# Nanobody design review: a phage helix-turn-helix protein

The target was a helix-turn-helix domain containing protein from an uncultured Caudovirales phage.

Target sequence: MSSRTIRTSGFCPSDMKSNDILKQLWAIKSRAAEPVPKGYKSREDWAKEWGIHLSTARMWLMEMERAGKMKSVRLRFFDGRRIQMKYFYG

Starting nanobody, numbered sequentially along the chain: QVQLQESGGGLVQAGGSLRLSCAASGNTDSILGYGWYRQAPGKEREFVAGILSDIIPYADSVKGRFTISRDNAKNTVYLQMNSLKPEDTAVYYCAALLTETMSLYWGQGTQVTVSS

The two are predicted to dock like this:
């Protein structure tokens, strides 16, 4: 990995490396996000897999978690704009 | 390991009733819940009714007309369909939610045709 610092003295405008600056910002945002564990899906993805409305999926996921058949995790998730807390089930 | 056998479909006049059955066999201990789905020609398969523990959702289009129930001793789920309309015409599929995969296992389907 480049040991390039994010100090402003390392970002020279004449360097013409705007792609590098955007990569660094993206990497910072991505490192704050947590990876989704294998087999875990959002409520929306489970609804799509089961072919049911989101409200039905929410109720079924909650019941399966209460019964010990599924677990949930709350993660810092990057949705393409910002990081937000989101539940995933598996 | 799990097998689903639907029955009870057929031709019925508008306003009539049918009762669908879905008998599960094999490794039925793996079944967390059941659903009925339907697919009309040229349309996507849609959810009709489900039963998982005491959570029994219905599609808005069938509320008040259809009732899902189960007999755990017989490993059978039923769909009582009353006040049938021509728009209820579809192939009806039973599905079982399996604990091992958290995915649906599908039956073969049974045709329901409602004539006006």
């Amino acid at each position: 990995m480049s040991s390039r610092t994010i100090r402003t003295s390392g970002f020279c405008p004449s360097d013409m490396k705007s792609n590098d600056i955007l990569k660094q910002l993206w990497a910072i945002k991505s490192r704050a996000a947590e990876p989704v564990p294998k087999g875990y899906k959002s409520r929306e993805d489970w609804a799509k897999e089961w072919g049911i409305h989101l409200s039905t999926a929410r109720m079924w996921l909650m019941e399966m978690e209460r019964a010990g058949k599924m677990k949930s995790v709350r993660l810092r998730f990057f949705d393409g704009r910002r990081i937000q807390m989101k539940y995933f089930y598996g | 390991q799990v097998q689903l056998q639907e029955s009870g479909g057929g031709l019925v006049q508008a306003g009539g009733s049918l009762r669908l059955s879905c008998a599960a066999s094999g490794n039925t201990d793996s079944i967390l819940g059941y659903g009925w789905y339907r697919q009309a020609p040229g349309k996507e398969r849609e959810f009709v009714a489900g039963i998982l523990s005491d959570i029994i959702p219905y599609a808005d289009s069938v509320k008040g007309r259809f009732t899902i129930s189960r007999d755990n001793a017989k490993n059978t789920v039923y769909l009582q369909m009353n006040s049938l309309k021509p728009e209820d015409t579809a192939v009806y599929y039973c599905a079982a939610l399996l604990t091992e995969t958290m995915s649906l296992y599908w039956g073969q389907g049974t045709q329901v045709t409602v004539s006006s």

All structures and binding effects here are computed predictions, not measurements.

## 1. L52I

Binding was evaluated for L52I, which was predicted to hurt it. This CDR2 swap kept a hydrophobic side chain but moved its branch closer to the backbone. Neither design could be placed reliably on the target, so contacts offered no explanation, and the starting design remained the baseline.

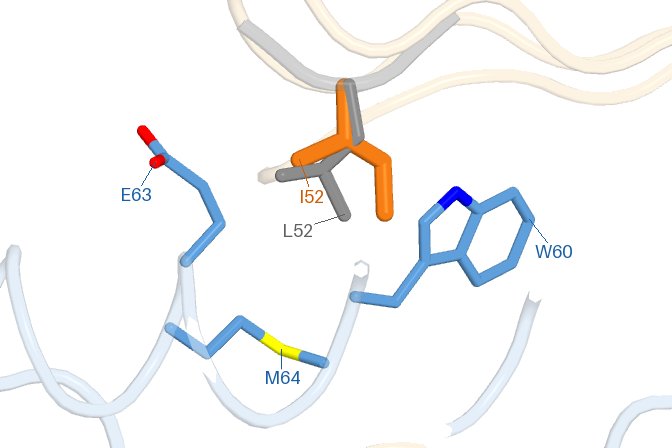
L52I near target Trp60, Glu63 and Met64, with the old side chain gray, the new one orange and target residues blue. Each close-up shows one of several predicted models, with close polar atoms joined by dashes; a bond that most other predictions lack is treated as absent in the text.

## 2. I55L

With I55L, modeled binding dropped. The swap exchanged one hydrophobic isomer for another in CDR2, but the binding mode stayed uncertain and the cause could not be traced.

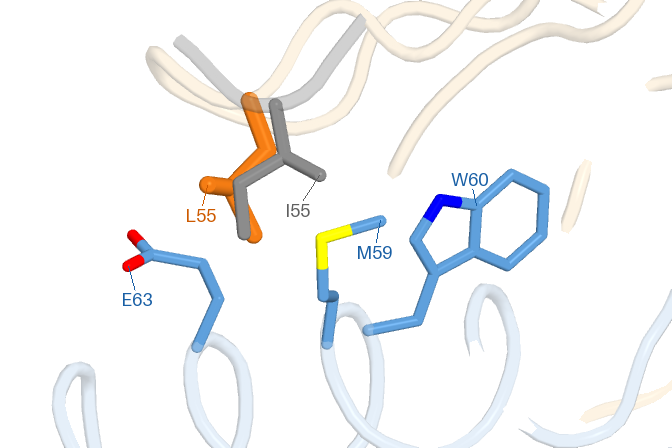
I55L beside target Met59, Trp60 and Glu63.

## 3. M102V

Predicted engagement of the target by the M102V variant waned. A long, flexible CDR3 side chain became short and branched. Lost reach may have mattered, although neither model was dependable enough to show it.

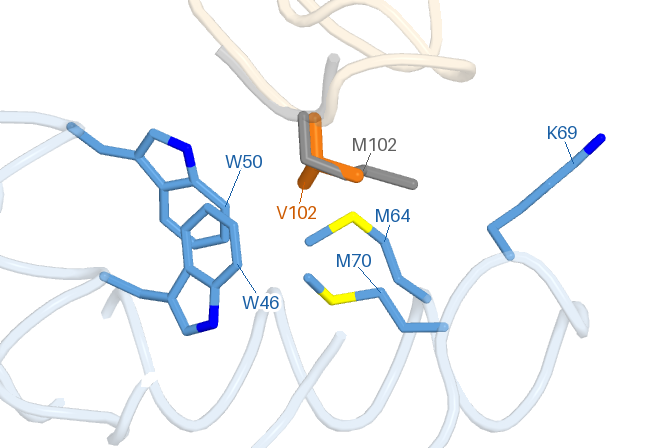
M102V among target Trp46, Trp50, Met64, Lys69 and Met70.

## 4. L52S and L104I

The binder with L52S and L104I was predicted to underperform the baseline. One swap put a small polar residue in CDR2, and the other reshaped a hydrophobic one in CDR3. Without a settled complex, neither could be singled out.

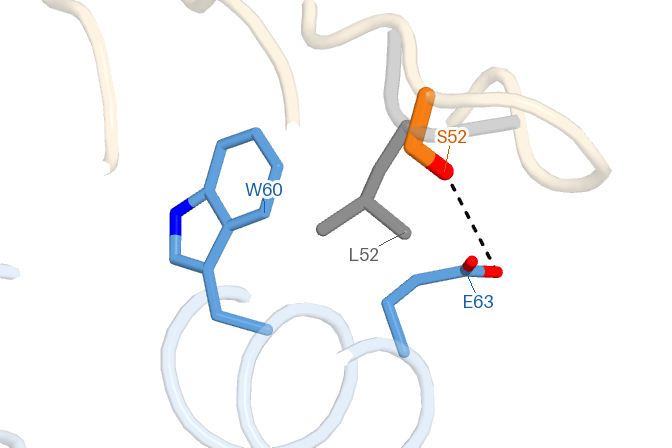
L52S near target Trp60 and Glu63, with the old binder overlaid on the new pose.

## 5. L52I and M102G

Evaluated together, L52I and M102G hurt computed binding. Glycine removed a CDR3 side chain and may have loosened the loop, but L52I had already been unfavorable alone. The binder's placement remained unresolved.

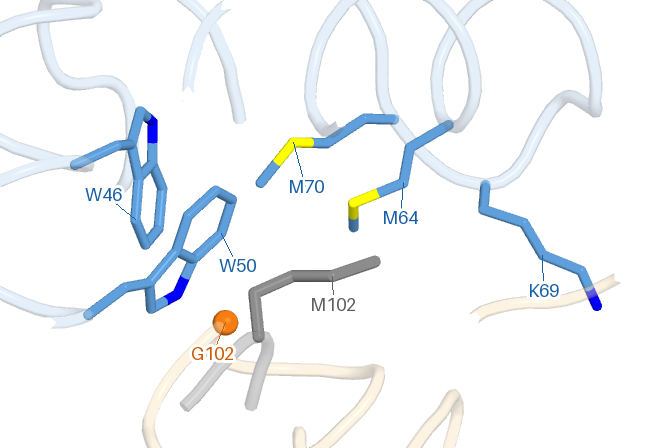
M102G among target Trp46, Trp50, Met64, Lys69 and Met70.

## 6. Y34H and L104Q

When Y34H and L104Q were tried, binding fell in the model. CDR1 received a smaller ring and CDR3 a polar amide. No trustworthy contacts accounted for the result, and the starting design was still the baseline.

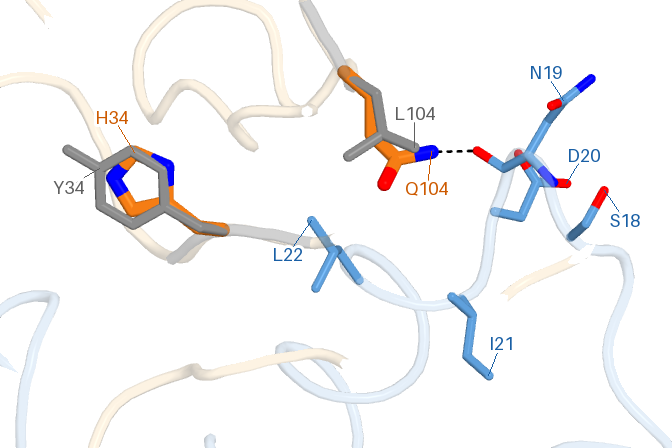
L104Q and Y34H with target Ser18 through Leu22, the old binder overlaid on the new pose.

## 7. T99Q

Predicted engagement by the T99Q variant intensified. Unlike the starting design, it took up a well-defined position, with Gln99 of CDR3 lying against target Lys69 and hydrogen-bonding to it. Glutamine extends farther than threonine, which plausibly brought its amide within range of the lysine. This variant became the baseline.

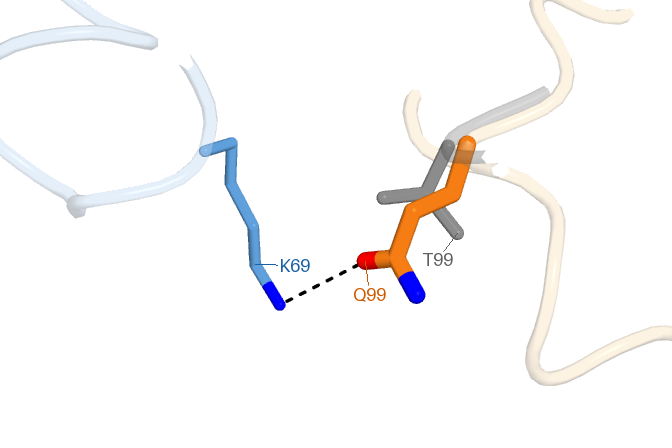
T99Q beside target Lys69.

## 8. L104I

The binder with L104I fell short of the baseline in predicted binding. Both leucine and isoleucine at this CDR3 position rested against target Trp50, so the contacts alone did not explain the loss. Leucine's shape may have fitted the indole ring better, and it was retained.

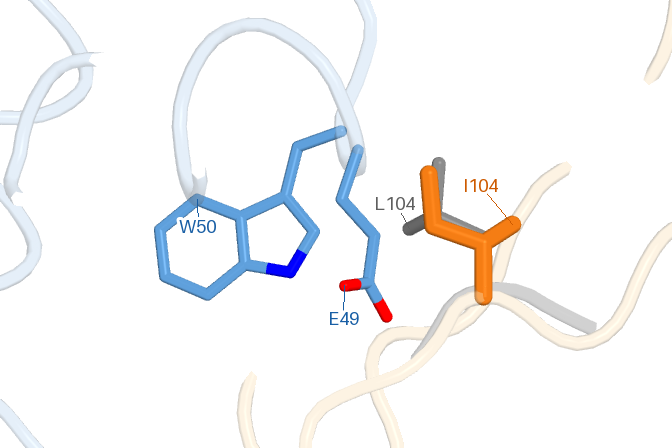
L104I beside target Glu49 and Trp50.

## 9. L104V

Binding was evaluated for L104V, which was predicted to hurt it severely. Binder Leu104 had lain against target Trp50; with valine, the whole complex became uncertain. Valine shares isoleucine's branch next to the backbone and is shorter, suggesting that both shape and reach mattered.

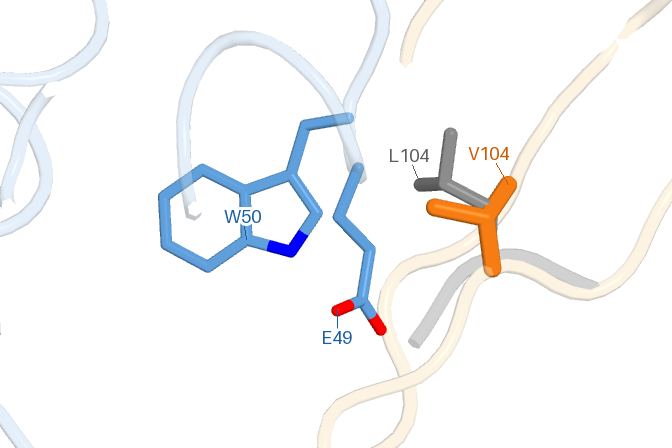
L104V overlaid on the earlier pose, near target Glu49 and Trp50.

## 10. I51V and M102R

With I51V and M102R, modeled binding rose. In CDR2, Ile51 had only grazed target Trp60, and Val51 made no consistent contact. In CDR3, Met102 had nestled among target Trp46, Met64, Lys69 and Met70. Arg102 kept the packing against Trp46 and Met70, along with the hydrogen bond from its own backbone to target Trp50, and added one to the backbone of Lys69.

That bond may have outweighed the reduced packing, but neither swap was tested alone. Both were carried into the baseline.

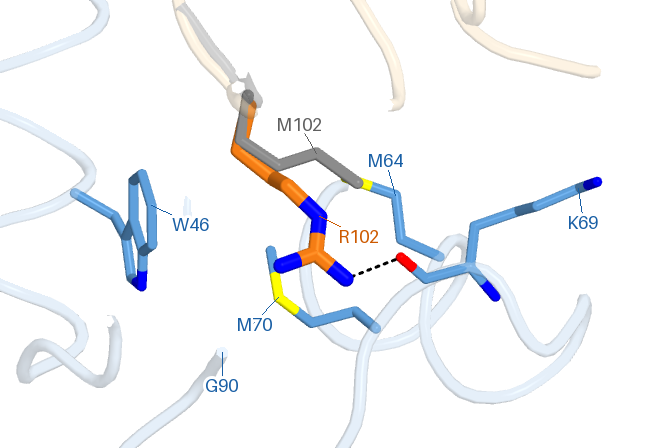
M102R among target Trp46, Met64, Lys69, Met70 and Gly90.

## 11. L97R

Computed engagement by the L97R variant waned sharply. Leu97 of CDR3 had sat against target Trp50, Trp60 and Met64, whereas the variant had no reliable binding mode. Burying a charge against this hydrophobic patch was probably too costly.

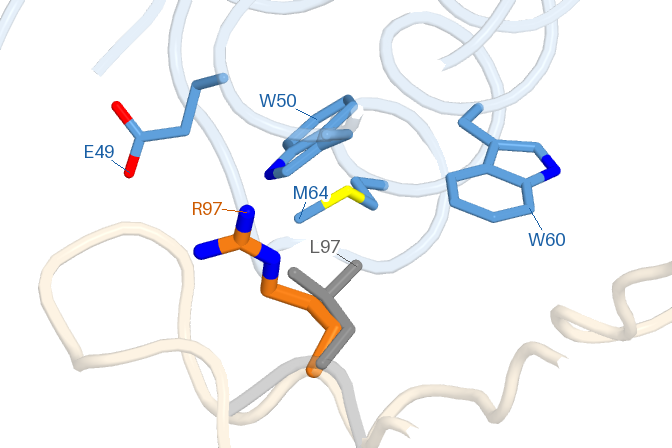
L97R overlaid on the earlier pose, near target Glu49, Trp50, Trp60 and Met64.

## 12. L32E and R102Y

The binder with L32E and R102Y was predicted to underperform the baseline by a wide margin. Leu32 of CDR1 had leaned on target Lys69, while binder Arg102 had bonded to that lysine's backbone and touched target Trp46 and Met70. The variant could not be positioned with confidence, and this comparison alone could not apportion the loss between the swaps.

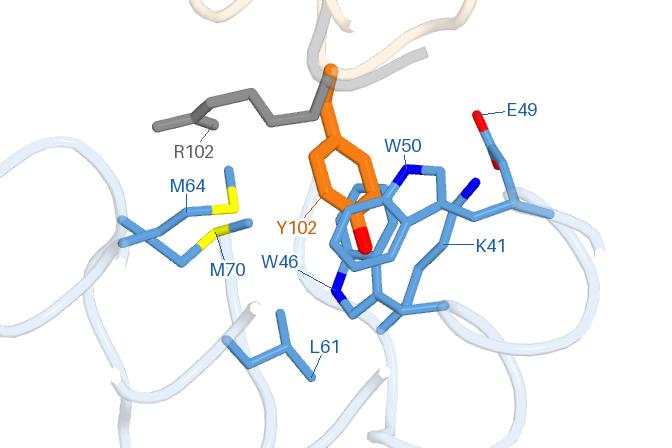
R102Y overlaid on the earlier pose, with target residues including Trp46, Trp50, Met64 and Met70.

## 13. S103D

On evaluation, S103D greatly hurt predicted binding. Ser103 of CDR3 had merely brushed target Glu49 and Trp50, yet aspartate left the complex poorly defined. Repulsion from Glu49 was a plausible cause, since charge can matter even where contact is light. Serine stayed.

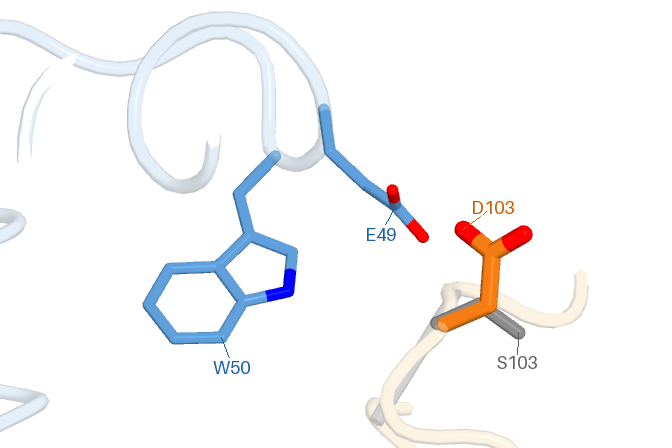
S103D overlaid on the earlier pose, near target Glu49 and Trp50.

## 14. R102F

When R102F was tried, binding rose substantially in the model. Binder Phe102 gave up arginine's hydrogen bond to the target Lys69 backbone but kept its own backbone bond to target Trp50. Its packing extended beyond target Trp46 and Met70 to Met64, Lys69 and Gly90, and the binder's framework Tyr37 also settled against target Trp50.

A broad nonpolar ring probably filled this largely hydrophobic pocket better than a flexible, charged chain. This variant became the baseline.

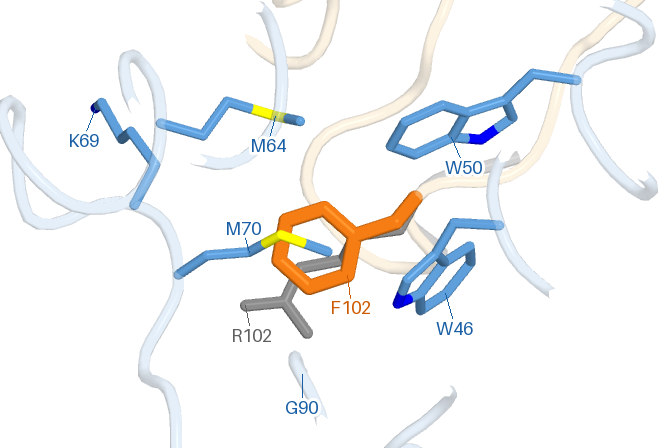
R102F among target Trp46, Trp50, Met64, Lys69, Met70 and Gly90.

## 15. D54S

Predicted engagement by the D54S variant persisted essentially unchanged. Asp54 of CDR2 had been close to the similarly charged target Glu63, while serine made no lasting contact. Any repulsion was apparently minor, perhaps screened by solvent, and the swap was not adopted.

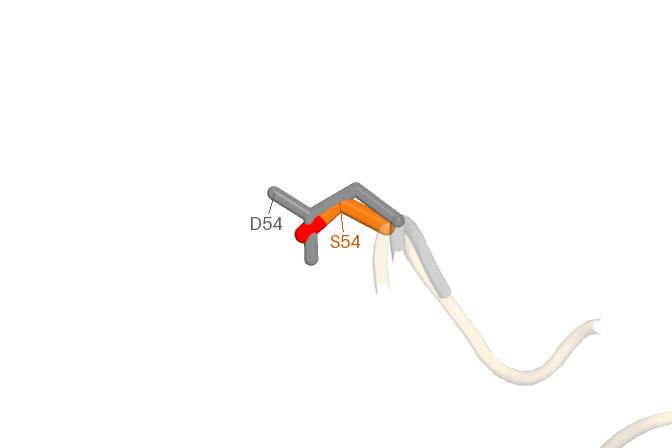
D54S, with no target residue close enough to be drawn.

## 16. F102Y

The binder with F102Y roughly matched the baseline in predicted binding. Tyr102 kept most of phenylalanine's contacts and added a hydrogen bond to the target Lys69 backbone. However, it lost contact with target Met64, and binder Tyr37 no longer packed against target Trp50. These changes may have canceled out, and Phe102 stayed.

This variant differed from variant 12 only in having binder Leu32, which pointed to L32E as the source of that large loss. Glutamate might have been expected to pair with target Lys69, but nonpolar contact with the lysine seemed to matter more.

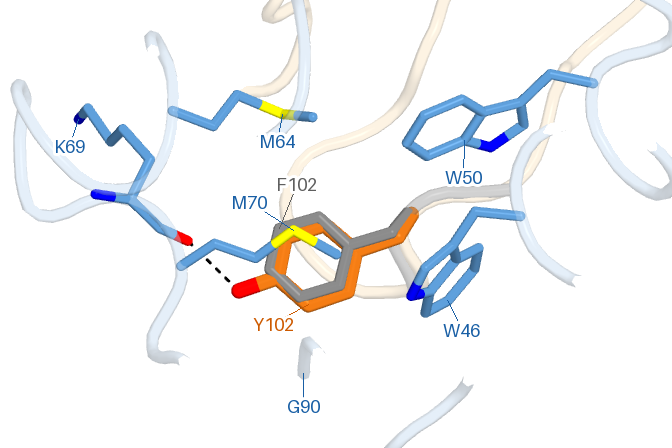
F102Y among target Trp46, Trp50, Met64, Lys69, Met70 and Gly90.

## Final design and target preferences

The best design was variant 14, which carried I51V, T99Q and M102F relative to the start and was predicted to bind far better.

Final sequence: QVQLQESGGGLVQAGGSLRLSCAASGNTDSILGYGWYRQAPGKEREFVAGVLSDIIPYADSVKGRFTISRDNAKNTVYLQMNSLKPEDTAVYYCAALLQETFSLYWGQGTQVTVSS

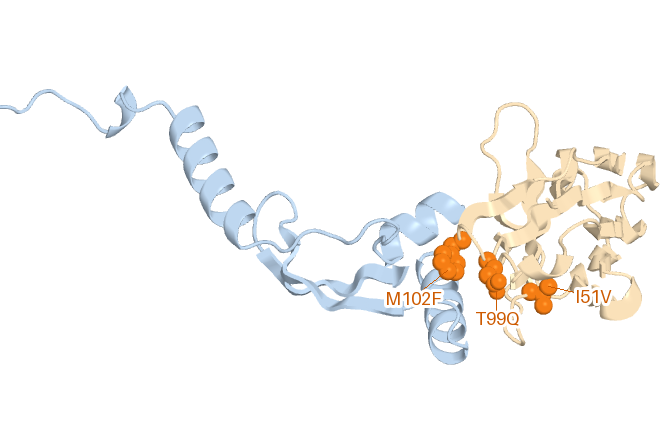
The final complex, with the target pale blue, the binder pale orange and side chains changed from the start as orange spheres.

The predictions favored a mainly hydrophobic interface anchored by CDR3. Binder position 102 did best with an aromatic ring, phenylalanine or tyrosine, between target Trp46, Lys69, Met70 and Gly90. Leucine was preferred at binder position 97, against target Trp50 and Met64, and at position 104, against Trp50. Target Lys69 was best served by a hydrogen bond from binder Gln99 and nonpolar contact from Leu32.

Elsewhere in the final model, binder Phe47, Leu52, Ile55 and Pro57 surrounded target Trp60, binder Ser53 hydrogen-bonded to target Glu63, and binder Tyr37 bonded to the target Trp50 backbone. Preferences here were less certain: of these, only positions 52 and 55 were varied, unfavorably and before a clear binding mode had emerged.

The predictions argued against arginine at binder position 97, acidic residues at 32 or 103, branching next to the backbone at 104 and, more tentatively, small side chains at 102. They favored keeping the target's tryptophans and methionines covered with closely fitting nonpolar side chains.